The target is a GAF domain-containing protein from Cronobacter.

Target sequence: MKFPGLPENEEERLQSLYMMDLLDTRDDERFERLTRLAKKLFQVPIALISLLDRDRQWLLACQGLNERETSRNVSFCGHAILQKGPFIVNDARQDERFYDNPLVTGEPYIRFYAGYP

Starting antibody Fv, numbered sequentially along each chain: VH: QVQLQQSGAELVKPGASVKLSCKASGYEFDVYGMQWVKQRPGQGLEWIGEIVFFFGRANYNQKFKGKATLTVDTSSSTAYMQLSSLTSEDSAVYYCANRRGDASYWGQGTTLTVSS VL: DVVMTQTPLSLPVSLGDQASISCRSSQSLDEDGAIILLHWYLQKPGQSPKLLIYKVSDRASGVPDRFSGSGSGTDFTLKISRVEAEDLGVYFCSQHFDGSLTFGGGTKLEIK

The structures here are computed rather than measured, so every effect on binding is a prediction.

## Round 1

Problem: Heavy-chain D30 grazes target S71, F55 packs against target E67, T70 and L103, and R99 salt-bridges target D100. What do D30N, F55M and R99Q do together?

Solution: The variant is expected to be a stronger binder and becomes the current lead. N30 still grazes S71, M55 keeps E67 and L103, and Q99 has no stable contact. Heavy-chain E28 gains a hydrogen bond to S71. The lost bridge seems dispensable, though no single swap can take credit.

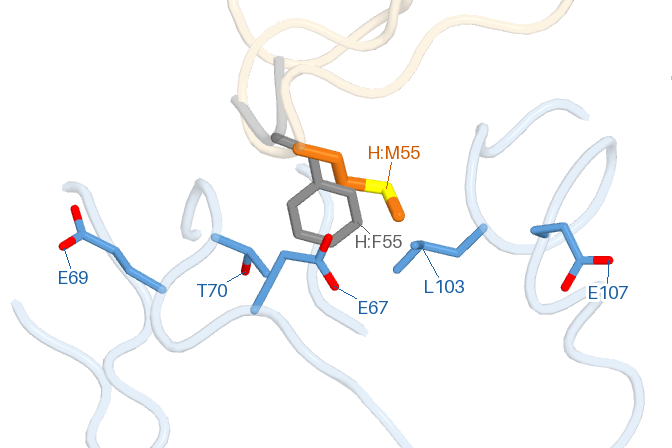
Heavy-chain F55M near target E67, T70 and L103, with the old side chain gray, the new orange and target residues blue. In every panel, a dashed line is a polar contact in that particular model; the discussion ignores those that don't recur across predictions.

## Round 2

Problem: Heavy-chain R100 brushes target F3 and D100. How does R100H compare?

Solution: Predicted binding is about the same, so the lead stays. H100 brushes only D100; arginine's faint contacts probably offered little to lose.

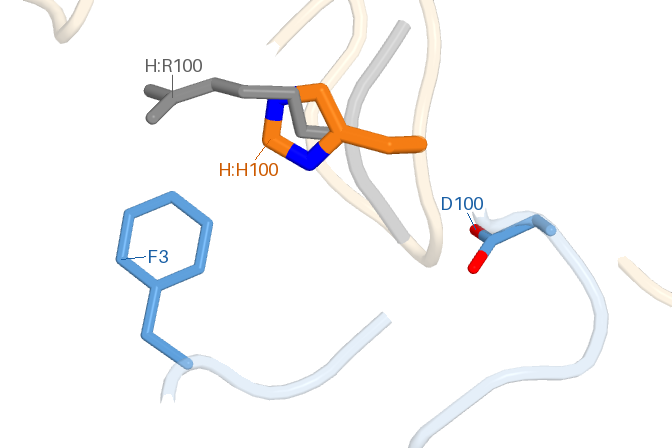
Heavy-chain R100H beside target F3 and D100.

## Round 3

Problem: Heavy-chain Y27 has no stable contact, heavy-chain V52 rests on target P102, and light-chain L37 on target Y99. What follows from Y27F, V52L and L37F?

Solution: This design is predicted to bind far more weakly and is dropped. Its pose is too uncertain to read contacts from, although two enlarged side chains might crowd the interface.

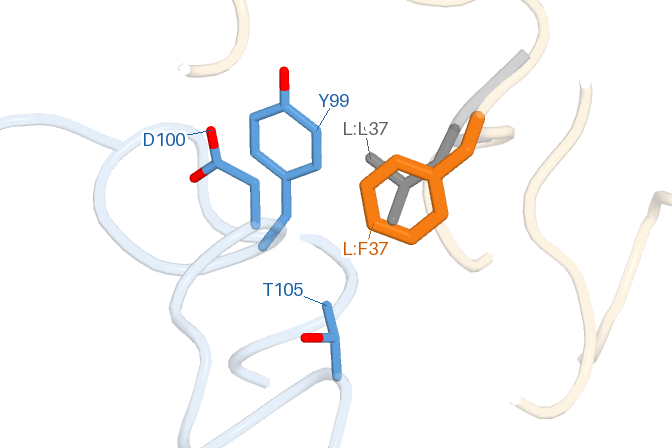
Light-chain L37F near target Y99, D100 and T105.

## Round 4

Problem: Heavy-chain E28 hydrogen-bonds to target S71 and N73, heavy-chain R57 salt-bridges target E67, and light-chain H96 touches target T105. What about E28Y, R57H and H96S?

Solution: A weaker binder is expected, and the lead stands. Y28 packs against target F3, while H57 and S96 lose steady contact. The new packing may not repay the combined losses.

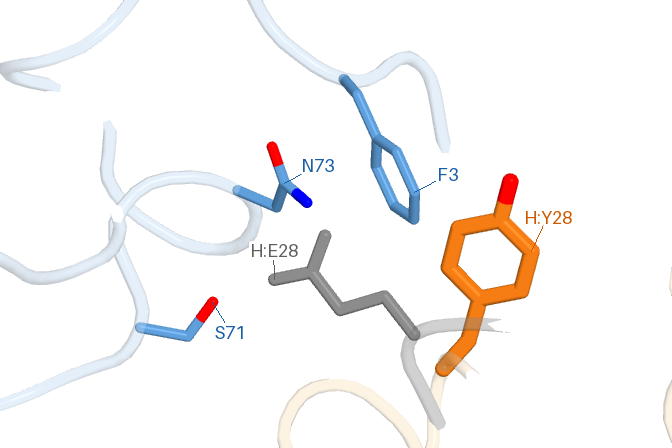
Heavy-chain E28Y with target F3, S71 and N73.

## Round 5

Problem: Heavy-chain Y27, in CDR-H1, has no lasting partner on the target. Does Y27H matter?

Solution: The variant is predicted to bind more tightly and takes the lead. H27 has no partner either, but heavy-chain Y32 gains target P102 and F54 gains target E69 and S71, while E28 loses its hydrogen bonds. The effect is probably indirect, through how the loop settles.

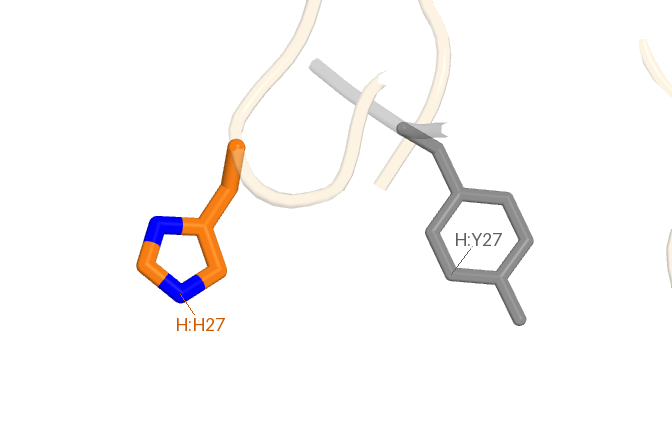
Heavy-chain Y27H, with the old binder laid onto the new pose and no target residue near enough to draw.

## Round 6

Problem: Heavy-chain R100 now packs against target M1 and F3. How does R100H fare in this setting?

Solution: It is expected to be a weaker binder, so arginine stays. H100 only skims target M1 and D100, and the contacts gained in round 5 disappear. Unlike in round 2, arginine has real packing to lose, which the shorter histidine apparently cannot replace.

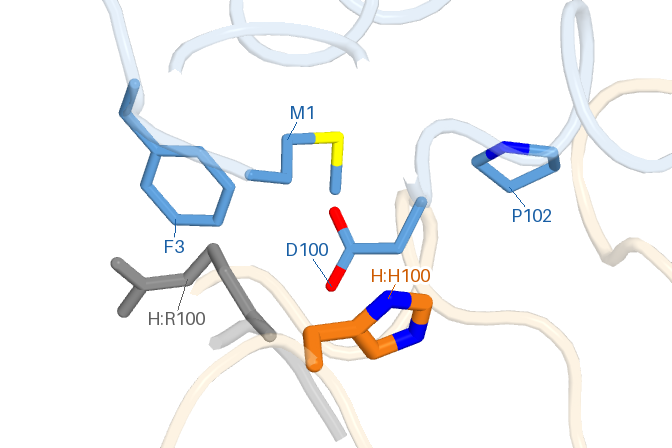
Heavy-chain R100H among target M1, F3, D100 and P102.

## Round 7

Problem: Heavy-chain Y32 lies against target M1, F3 and P102. What happens with Y32V?

Solution: Tighter binding is predicted, making this the current lead. V32 keeps all three partners and adds target N73 and V74, while heavy-chain F29 gains a backbone hydrogen bond to N73. Compact valine probably lets the loop sit closer to this largely hydrophobic patch.

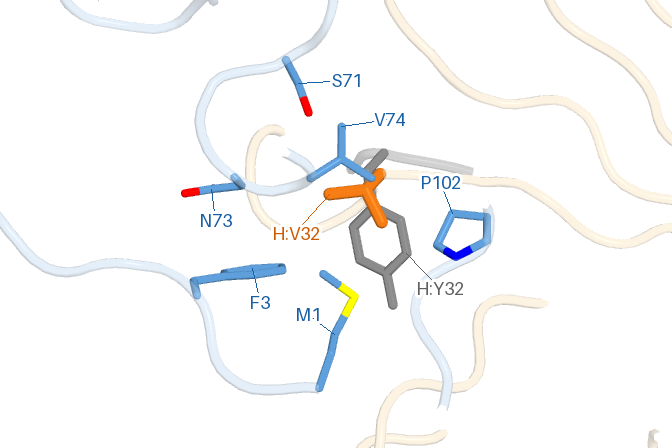
Heavy-chain Y32V with target M1, F3, N73, V74 and P102.

## Round 8

Problem: Light-chain L37 packs against target Y99. What does L37F do alone?

Solution: The design is expected to be a much weaker binder and is set aside. F37 touches Y99 plus target D100 and T105, but heavy-chain V32 loses N73 and V74. The bulky ring may shift the whole fit, and could also account for round 3.

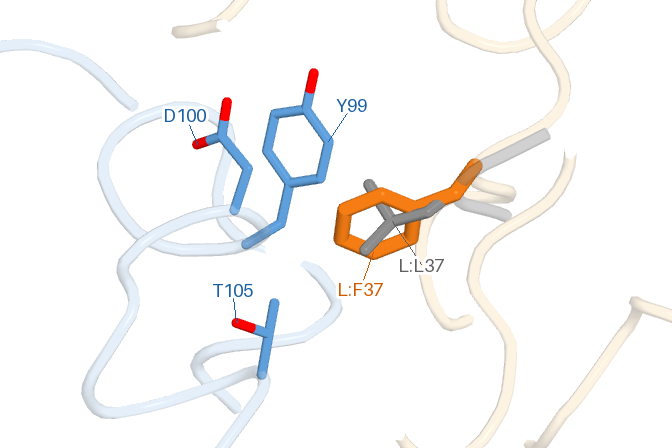
Light-chain L37F against target Y99, D100 and T105.

## Round 9

Problem: Heavy-chain F29 touches target D55, and F54 touches target R56, T70 and S71. F29 and G101 make backbone hydrogen bonds to target N73 and D100, respectively. What comes of F29N, F54Y and G101D?

Solution: The trio is predicted to bind more tightly and is carried forward. Both backbone bonds survive, N29 leaves D55, and Y54 adds target E69. D101 salt-bridges target K2 and hydrogen-bonds to Y99 and the M1 backbone. This network may outweigh repulsion from nearby D100, but the swaps' contributions cannot be separated.

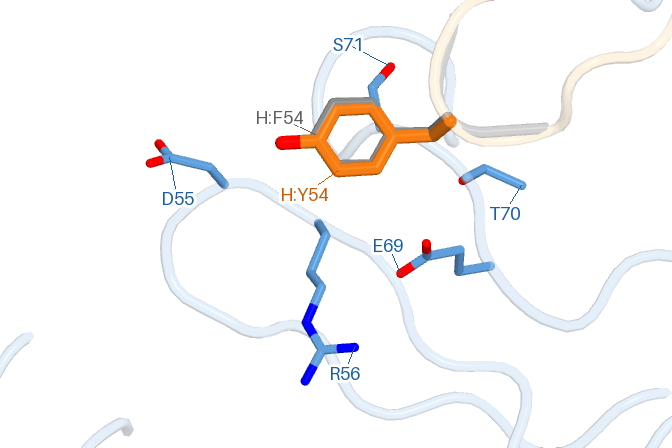
Heavy-chain F54Y beside target R56, E69, T70 and S71.

## Round 10

Problem: Light-chain D32 makes a backbone hydrogen bond with target Q94. What does the longer acid of D32E bring?

Solution: Expected binding hardly changes, and D32 remains. E32 keeps the bond and adds a salt bridge to target R93, whose benefit may be offset by the cost of shedding water.

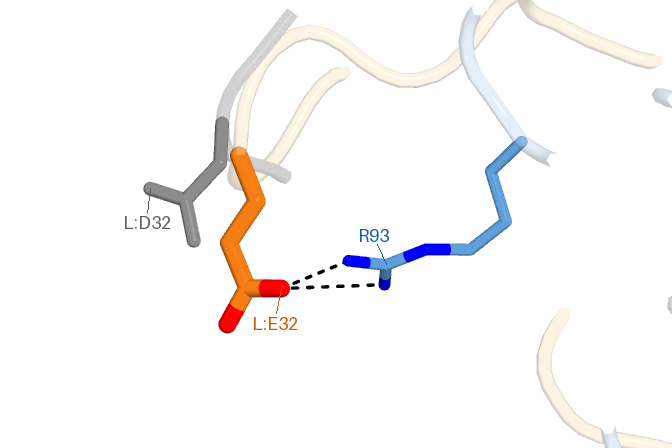
Light-chain D32E near target R93.

## Round 11

Problem: Heavy-chain V32 contacts target F3, N73, V74 and P102; Y54 contacts R56 and E69 through S71; M55 contacts E67, T70 and L103. How do V32Y, Y54F and M55L compare?

Solution: Together they are predicted to bind more weakly, leaving the lead unchanged. Y32 trades N73 for target M1, F54 adds target D55, and L55 loses L103. Restoring tyrosine at 32 plausibly undoes round 7's gain, though the other swaps may contribute.

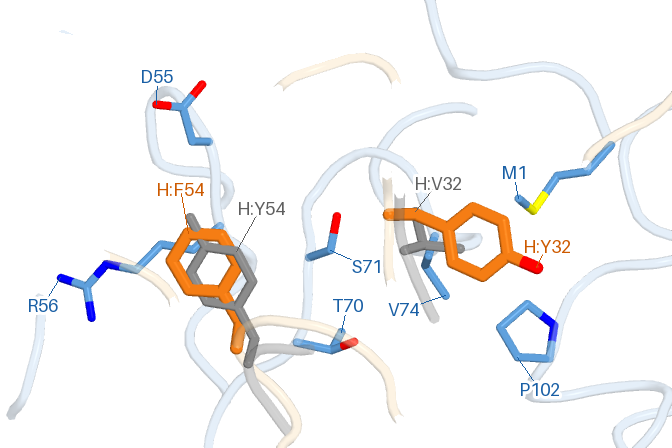
Heavy-chain V32Y and Y54F near target M1, R56, T70, V74 and P102.

## Round 12

Problem: Light-chain D32 bonds through the backbone to target Q94, which G33 grazes, and light-chain framework Y54 skims target Y99. What results from D32Y, G33F and Y54L?

Solution: A far weaker binder is expected, so none is kept. All three new residues make only glancing contact, and the Q94 bond is lost, as are heavy-chain D101's hydrogen bonds to target M1 and D100. Two new rings may distort CDR-L1 and unsettle the wider interface.

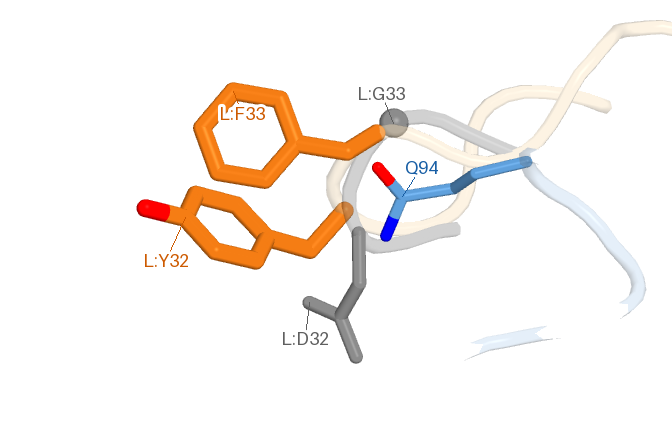
Light-chain D32Y and G33F beside target Q94.

## Round 13

Problem: Heavy-chain R57 salt-bridges target E67 and leans on target E107. What is the effect of R57S?

Solution: The variant is predicted to bind about as tightly, and the lead holds. S57 merely brushes E67, suggesting that this bridge contributes little.

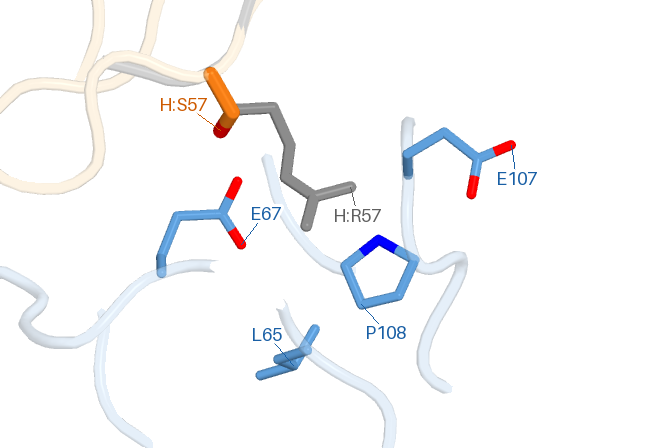
Heavy-chain R57S near target E67 and E107.

## Round 14

Problem: Heavy-chain Y54 lies on target R56 and E69 through S71, heavy-chain D101 links target M1, K2, Y99 and D100, and light-chain G33 grazes target Q94. What do Y54F, D101L and G33D yield?

Solution: The combination is expected to be a weaker binder and is not adopted. F54 and D33 keep their predecessors' contacts. L101 packs against M1 and retains the backbone bond to D100, but loses the K2 bridge and the other hydrogen bonds. That loss is the likeliest cause, though it is not isolated.

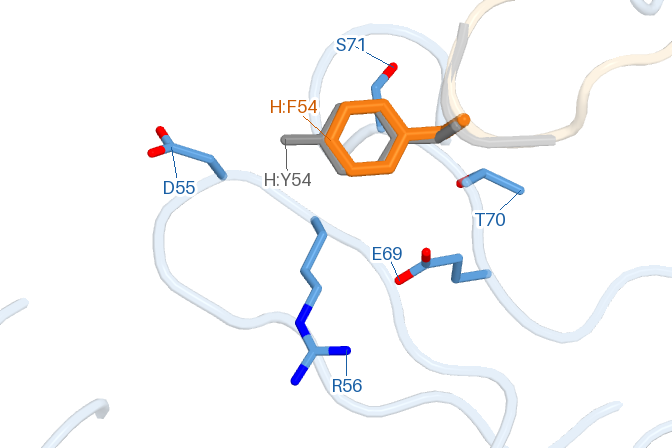
Heavy-chain Y54F with target R56, E69, T70 and S71.

## What this target wants

The best design is round 9's, predicted to bind far more tightly than the start, with a confidently modelled interface. It carries heavy-chain Y27H, F29N, D30N, Y32V, F54Y, F55M, R99Q and G101D.

Final sequence: VH: QVQLQQSGAELVKPGASVKLSCKASGHENNVVGMQWVKQRPGQGLEWIGEIVFYMGRANYNQKFKGKATLTVDTSSSTAYMQLSSLTSEDSAVYYCANQRDDASYWGQGTTLTVSS VL: DVVMTQTPLSLPVSLGDQASISCRSSQSLDEDGAIILLHWYLQKPGQSPKLLIYKVSDRASGVPDRFSGSGSGTDFTLKISRVEAEDLGVYFCSQHFDGSLTFGGGTKLEIK

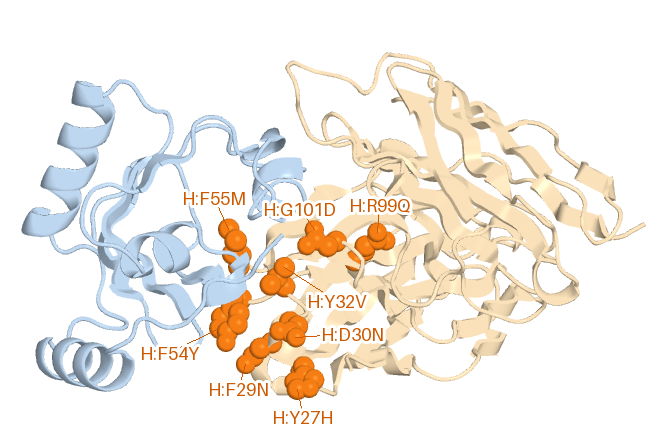
The final complex, with the target pale blue, the binder pale orange and changed side chains as orange spheres.

On the heavy chain, the predictions favor compact, hydrophobic V32 against target F3, V74 and P102, long R100 across M1 and F3, and histidine at 27 behind the interface. With less certainty, since they arrived in groups, they favor acidic D101 near K2, aromatic Y54 by R56 and E69, and flexible M55 by L103.

On the light chain, they favor retaining the loop that holds target R93 and Q94 through D32, A34 and I35, with aliphatic L37 against Y99. They disfavor phenylalanine at 37 and, tentatively, rings at 32 and 33. Salt bridges to target E67 or R93 appear to add little, and extra contacts alone do not guarantee tighter predicted binding.